# Interface replacements in a minibinder against a Bacillus antitoxin

The target is an antitoxin from Bacillus.

Target sequence: MKYTYELYRDGLGGLRIRLPKEISIISHFLEDISDDEADDYIQILNNVVDQKVPQYEIEGNVAAVYIEPNYTSAINLFMSAPNNQCKIETSEFRKLLVLWRDTAVAEGKDIEA

Starting binder sequence: SILAILGAMTEEQFQRLIRLIFKTFDKIAARLKAMGQGEGMPQRKKELKATLKEVVKAREEYIAANQ

Here is the predicted structure of the unmutated complex.
Amino acid sequence: MKYTYELYRDGLGGLRIRLPKEISIISHFLEDISDDEADDYIQILNNVVDQKVPQYEIEGNVAAVYIEPNYTSAINLFMSAPNNQCKIETSEFRKLLVLWRDTAVAEGKDIEA
Amino acid sequence: SILAILGAMTEEQFQRLIRLIFKTFDKIAARLKAMGQGEGMPQRKKELKATLKEVVKAREEYIAANQ
């Protein structure tokens, strides 16, 4: 993965991810998605990267992503310009989305008999 | 005032409040949908988003006026 990251739990037990400043808006999208949504979104990214569709928009609660085959733009709908948006390589966004899903799944399964 | 309280929050605190409002809304909407009563919730979510965008603007204006 090109970008450094730190996964942690906040004081309320919520999973968080710290990303480099240039892509920090991506964390606003990731932190709002559930495990089930993460799988759906990974499939959407696969379809765009494989050019089965030319582009796709996903609007989360506070952030929207505009996915193209090579680059993804993210915007936080509740922040003011210019610090409300970023751009990331779509391949790197997919890696972060997989990382987020796998971390949430692993922690949800830690206590199997 | 409410704007003074919101303006005193850091950006991270304010963004977390917005996130909590949406997560609470989503829980209520899911409950109503399971009861067959969720048909108006997409429109109410649009209205909530619009209201929260106005709150963001009002907070920014308050902070700028009190620098």
């Amino acid at each position: 993965m090109k970008y450094t990251y730190e996964l942690y739990r906040d004081g309320l037990g919520g999973l968080r991810i710290r990303l480099p400043k240039e892509i920090s808006i991506i964390s606003h999208f990731l932190e709002d998605i559930s495990d089930d949504e993460a799988d759906d979104y990974i499939q959407i990214l696969n379809n765009v990267v494989d050019q089965k569709v030319p582009q796709y928009e996903i609007e989360g609660n506070v952030a929207a992503v505009y996915i193209e085959p090579n680059y993804t733009s993210a915007i936080n709908l509740f922040m003011s310009a210019p610090n409300n948006q970023c751009k990331i390589e779509t391949s790197e966004f997919r890696k972060l989305l997989v990382l987020w899903r796998d971390t949430a799944v692993a922690e949800g399964k830690d206590i199997e008999a | 005032s409410i704007l003074a309280i919101l303006g005193a929050m850091t950006e991270e605190q304010f963004q977390r409040l917005i996130r909590l409002i949406f997560k609470t809304f989503d829980k209520i909407a899911a409950r109503l949908k399971a009861m067959g009563q969720g048909e108006g919730m997409p429109q109410r979510k649009k209205e909530l988003k619009a209201t929260l965008k106005e709150v963001v603007k009002a907070r920014e204006e308050y902070i700028a006026a009190n620098q």

All structures and binding outcomes here are computed predictions, not measurements.

## Contacts around target N61 and F78

Round 1 makes the replacement D26P in binder helix 2, where the aspartate hydrogen-bonds to target N61. The modelled interface deteriorates, and the starting design remains the running best. P26 has no lasting contact with the target, and binder R19 loses its salt bridge to target E31. The missing hydrogen bond is a likely cause, and proline, which lacks a backbone NH, may also disturb the helix.

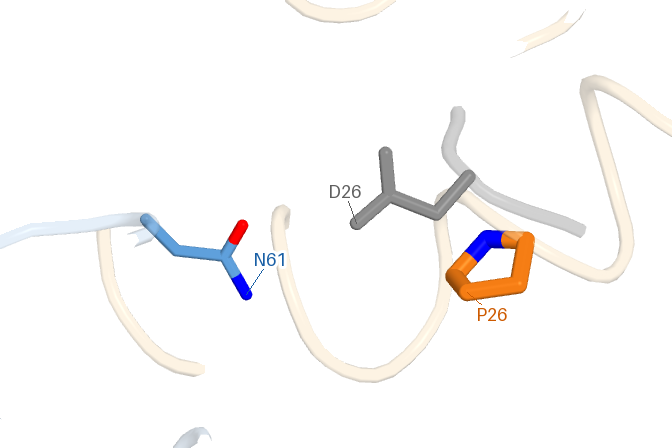
Binder replacement D26P beside target N61, with the old side chain in gray, the new one in orange and target residues in blue. Only one of the repeated predictions is pictured each time, with dashes for its possible hydrogen bonds; the description keeps to bonds found in a majority of the models.

Round 2 tests I18F, at a helix 2 position that rests against target F78. Predicted binding is essentially unchanged, and the replacement is not kept. F18 lies against the same target ring, which suggests that there is room for a larger hydrophobic side chain but little to gain from it.

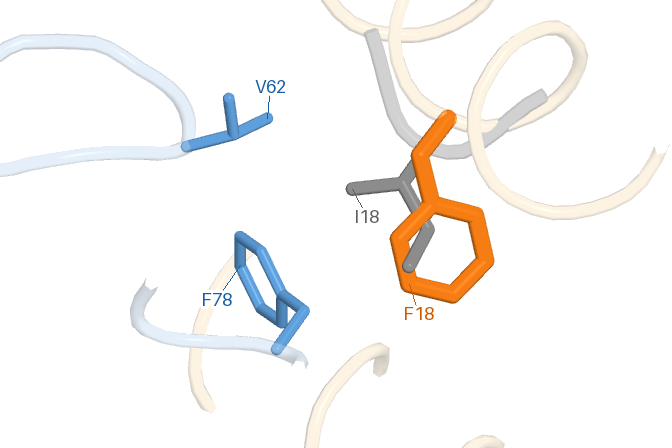
Binder replacement I18F with target V62 and F78.

In round 3, K53A shortens a helix 3 lysine that also leans on target F78. The modelled interface holds about level, so K53 stays. Alanine only grazes the ring, and binder R16 is no longer close to the like-charged target R16. Either the lysine's contact contributes little, or reduced repulsion offsets its loss.

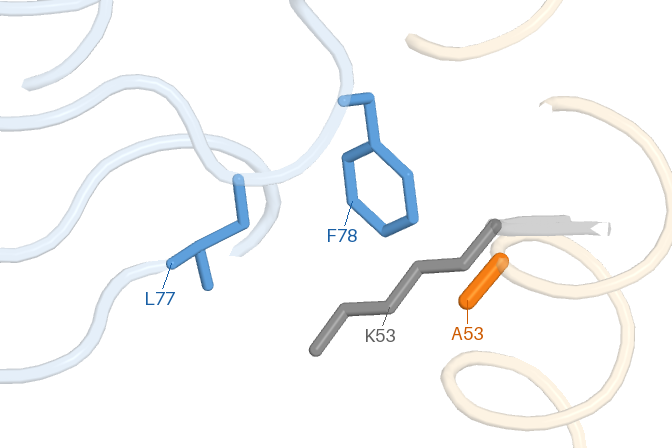
Binder replacement K53A with target L77 and F78.

Round 4 combines R19N and E60H. Binder R19, in helix 2, forms a salt bridge with target E31, touches target D32 and sits near the positive charge of target R16, while binder E60, in helix 3, hydrogen-bonds to target S80. The pair is predicted to diminish binding and is dropped. N19 hydrogen-bonds to target R16 and binder Q15 gains a bond to target N76, but the salt bridge is gone and H60 scarcely reaches S80. The new bonds apparently fail to repay the lost contacts, although neither replacement can be blamed individually.

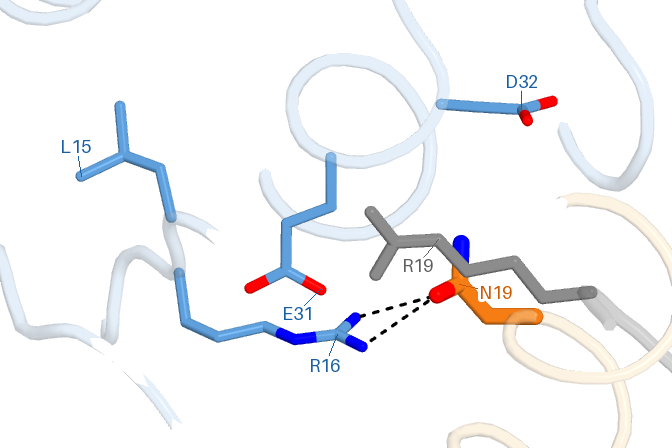
Binder replacement R19N with target L15, R16, E31 and D32.

Round 5 pairs F22L in helix 2 with K49H in helix 3. Binder F22 lies across target N61, V62 and F78. Binder K49 forms a salt bridge with target E59, hydrogen-bonds to the backbone of target G60 and runs alongside F78. With both replaced, the modelled interface deteriorates, and neither change is retained. L22 keeps N61 and F78 but loses V62, while H49 keeps only F78. Leucine offers less surface than phenylalanine, and histidine is shorter than lysine and mostly uncharged, so either could account for the decline.

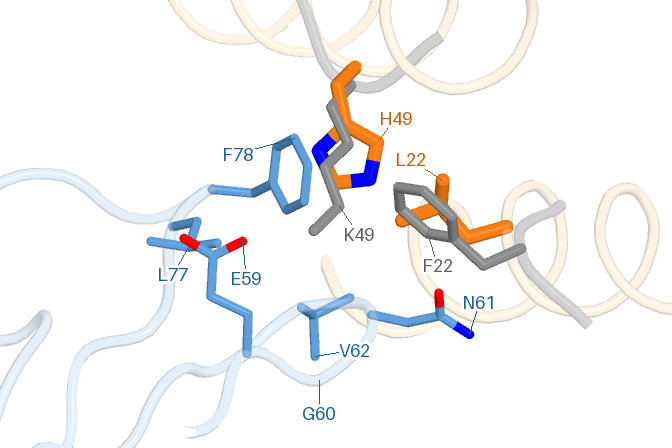
Binder replacements F22L and K49H with target E59, G60, N61, V62, L77 and F78.

Round 6 returns to the aspartate that bonds to target N61, this time with D26Y. The replacement is predicted to diminish binding, leaving the running best as it was. Y26 finds no stable partner, and the separation of binder R16 from target R16 evidently does not compensate. Tyrosine fits a helix much more readily than proline, so the lost N61 hydrogen bond is the simplest explanation common to both.

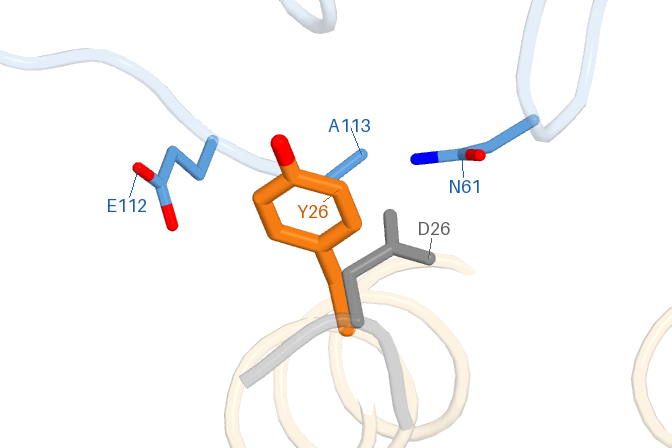
Binder replacement D26Y with target N61, E112 and A113.

## Positions outside the contact face

Round 7 introduces E12D at a helix 2 position with no persistent target contact. The modelled interface is about the same, and E12 is retained. D12 likewise engages nothing, as might be expected when a side chain keeps its charge and only becomes shorter.

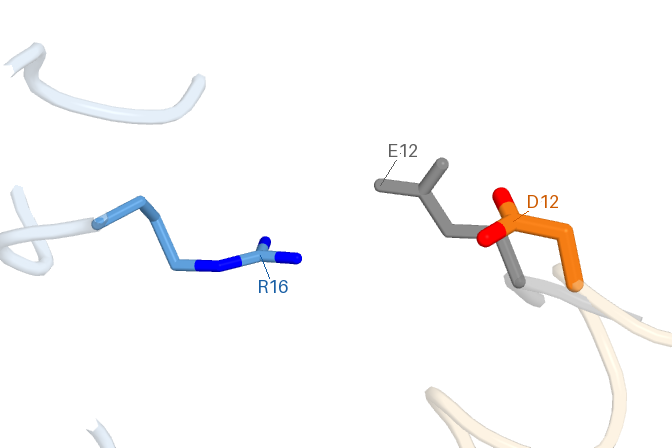
Binder replacement E12D with target R16.

Round 8 introduces T24I, also in helix 2 and also without a target partner. The modelled interface improves, and this variant becomes the running best. I24 makes no lasting contact either, and binder R19 loses its salt bridge to target E31, so the contacts do not explain the gain. One possibility is that isoleucine, which is more hydrophobic than threonine and better suited to a helix, steadies the binder's own fold.

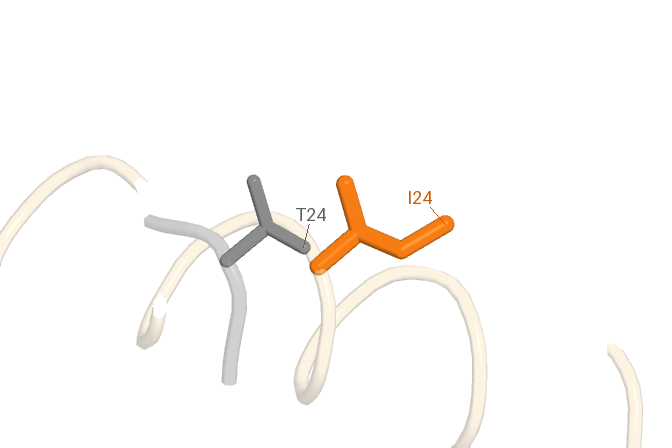
Binder replacement T24I, with no target residue near enough to draw.

In round 9, K33E reverses the charge of a helix 2 residue that does not engage the target. Predicted binding stays about where it was, and the replacement is set aside. E33 remains clear of the target, although the salt bridge from binder R19 to target E31 reappears. Together with the preceding round, this suggests that the bridge forms and breaks with little consequence.

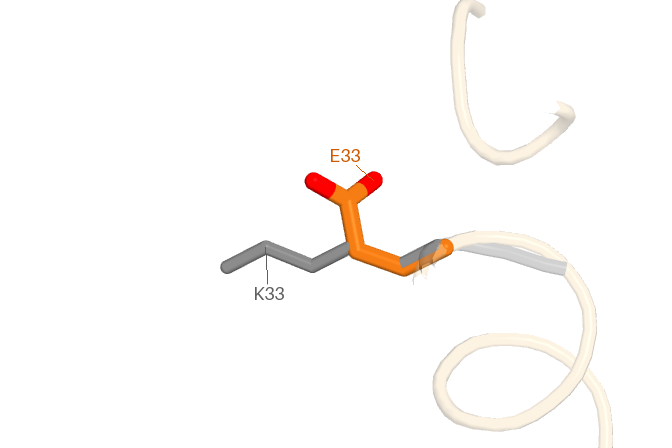
Binder replacement K33E, with the old binder overlaid on the new pose and no target residue near enough to draw.

Round 10 combines M35R in helix 2 with R44K in helix 3, and neither original residue has a steady partner on the target. Together they are predicted to boost binding, so both join T24I in the running best. Neither R35 nor K44 acquires a target contact, leaving the result unexplained at the interface. An indirect effect on the binder's helices is plausible, but it cannot be assigned to either replacement alone.

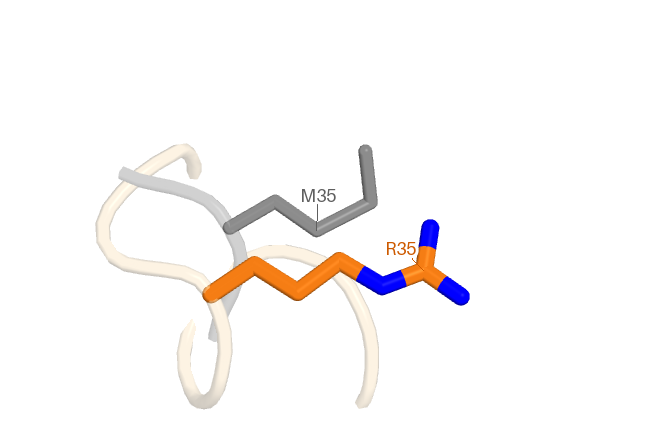
Binder replacement M35R, with no target residue close enough to show.

## Charged side chains and the rim of the F78 patch

Round 11 tests K49Q. In the running best, this helix 3 lysine pairs with target E59, donates a hydrogen bond to the target G60 backbone and rests against target N61 and F78. The modelled interface deteriorates sharply, and K49 stays. Q49 loses both polar interactions and only brushes G60, N61 and F78. The site appears to need lysine's combination of a long aliphatic stem and a positive tip. That reading also fits round 5, where histidine loses the same polar contacts.

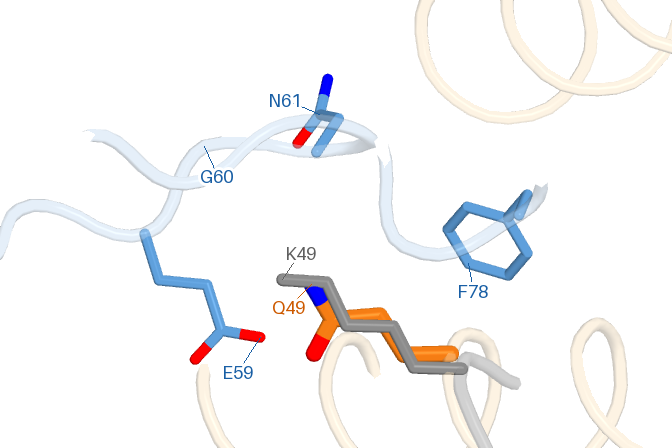
Binder replacement K49Q with target E59, G60, N61 and F78.

Round 12 makes the replacement R16D in helix 2. Binder R16 has no consistent target contact in the running best, although in the starting design it lies near target R16. The change is predicted to boost binding and is carried forward. D16 forms a salt bridge with target R16, while binder Q15 gains a hydrogen bond to target N76 and binder R19 loses a contact with target V62. The likely reason is charge complementarity, since a position that could repel the target arginine now attracts it.

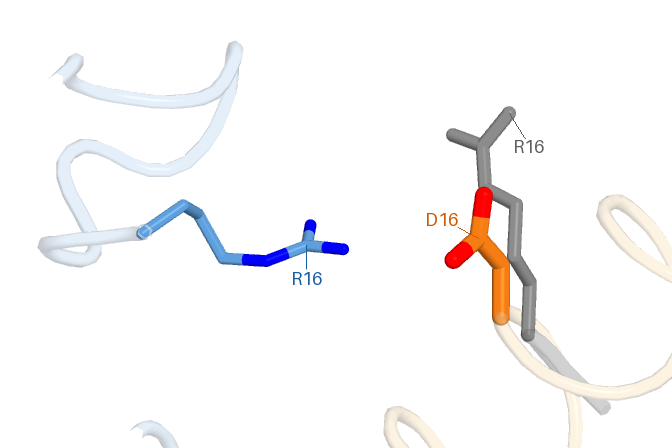
Binder replacement R16D with the target's own R16.

In round 13, K53F puts an aromatic ring in place of the helix 3 lysine lying against target F78. The modelled interface deteriorates, and the running best is unchanged. F53 makes only glancing contact with target L77 and F78, and binder Q15 loses its bond to target N76. Alanine also gives up most of the F78 contact in round 3, yet without penalty, so the problem here may be a bulky, rigid ring that shifts how the binder sits.

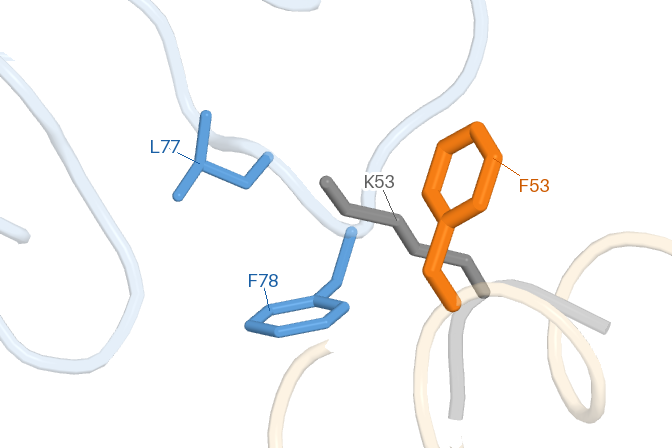
Binder replacement K53F with target L77 and F78.

Round 14 tests I18V, removing one carbon from a helix 2 side chain that touches target F78. There is no appreciable change in predicted binding, and I18 is kept. Valine still reaches the ring. With phenylalanine also tolerated, this position seems insensitive to size among the hydrophobic residues tried.

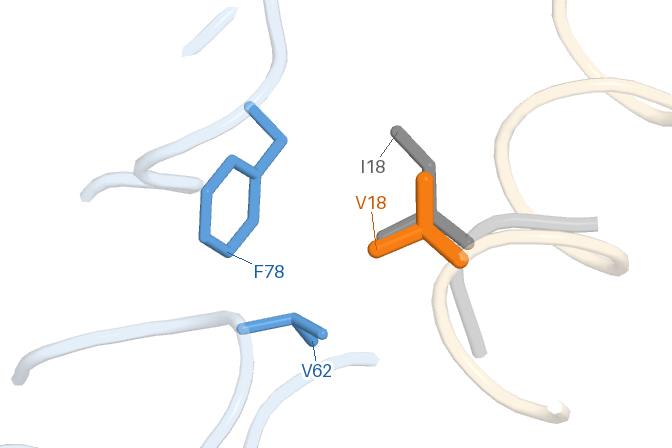
Binder replacement I18V with target V62 and F78.

Round 15 introduces D26R. In the running best, binder D26 hydrogen-bonds to target N61 and lies near the like-charged target D32. The replacement is predicted to diminish binding greatly and is discarded. R26 forms salt bridges with target D32 and E37, lies against D32 and bonds to its backbone. Binder R19 also gains contacts with target H28 and V62, but the bond from position 26 to N61 and that from binder Q15 to target N76 both disappear. Every replacement tried at position 26 loses the N61 bond and fares worse, which suggests that this bond, or the binding geometry it supports, matters more than added charge pairs.

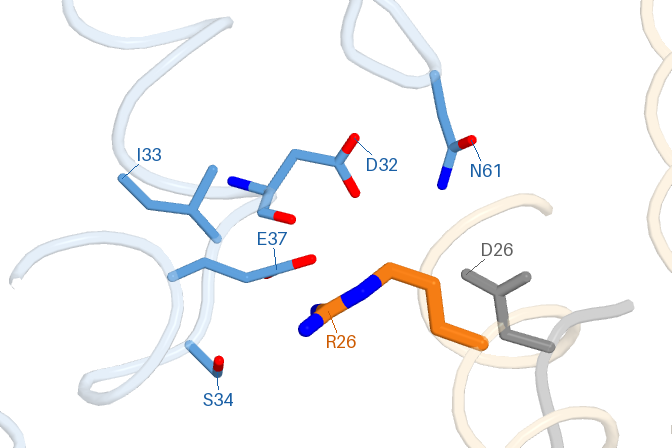
Binder replacement D26R with target D32, I33, S34, E37 and N61.

Round 16 makes the replacement L52V in helix 3, where leucine sits against target F78. The modelled interface neither improves nor deteriorates noticeably, so L52 remains. V52 preserves the contact, and the smaller side chain presumably still covers enough of the ring.

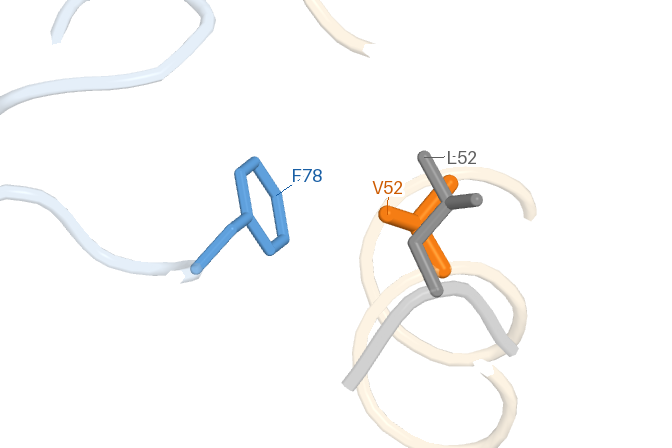
Binder replacement L52V with target F78.

Round 17 tests R19Q. In the running best, this helix 2 arginine forms a salt bridge with target E31 while lying close to target R16. Predicted binding is much the same, and the replacement is not adopted. Q19 hydrogen-bonds to E31 and places no charge near the target arginine, so losing an attraction may be balanced by losing a repulsion. The shorter asparagine of round 4 does not bond to E31, although E60H confounds that comparison.

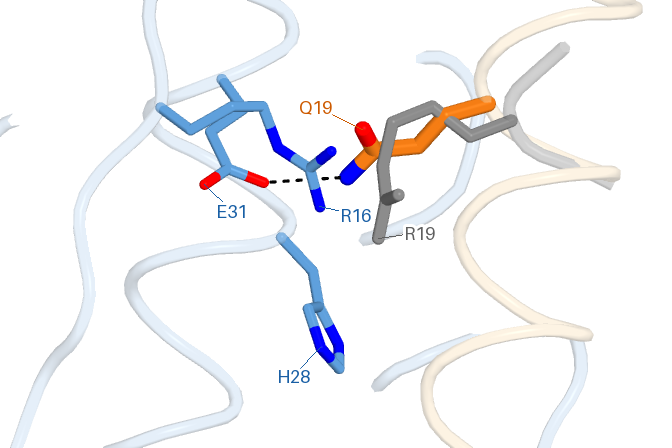
Binder replacement R19Q with target R16, H28 and E31.

## The interface as a whole

The best design overall carries R16D, T24I, M35R and R44K. Its modelled interface is greatly improved over that of the starting design and is predicted with confidence. Of the replaced residues, only D16 makes steady contact with the target.

Final binder sequence: SILAILGAMTEEQFQDLIRLIFKIFDKIAARLKARGQGEGMPQKKKELKATLKEVVKAREEYIAANQ

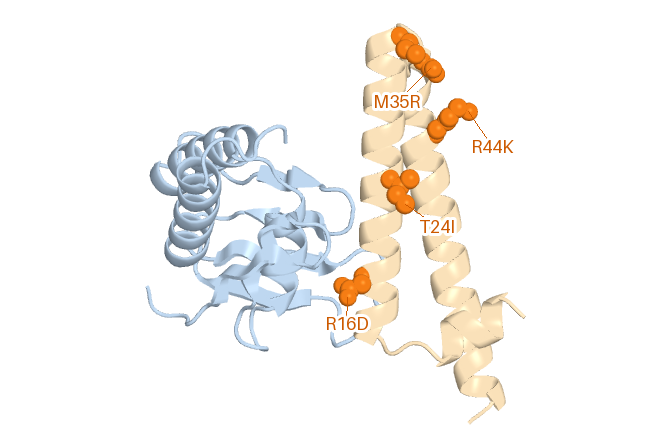
The final complex, with the target in pale blue, the binder in pale orange and side chains that differ from the start as orange spheres.

The predictions favor a binder that surrounds target F78 with nonpolar surface, supplied here by I18 and F22 of helix 2 and by L52, V56 and the stems of K49 and K53 in helix 3. Binder position 18 accepts valine or phenylalanine, 52 accepts valine and 53 accepts alanine. Binder F22 also spans target N61 and V62, so an aromatic residue is the cautious choice there, although its contribution is never tested alone.

Around this patch, the clearest predicted preferences are polar. They are lysine at binder position 49, reaching target E59 and the G60 backbone; aspartate at 26, bonded to target N61; and aspartate at 16, facing target R16. Binder position 19 can engage target E31 with either arginine or glutamine. Further hydrogen bonds run from binder Q15 to target N76 and the F78 backbone, from binder K45 to target N61 and from binder E60 to target S80, but their individual importance is unresolved. Away from the contact face, the models favor isoleucine at binder position 24, and R35 with K44 as a pair.

The predictions argue against a shorter, neutral residue at binder position 49, a bulky ring at 53, a positive charge at 16, and giving up the bond from position 26 to target N61, even in exchange for new salt bridges.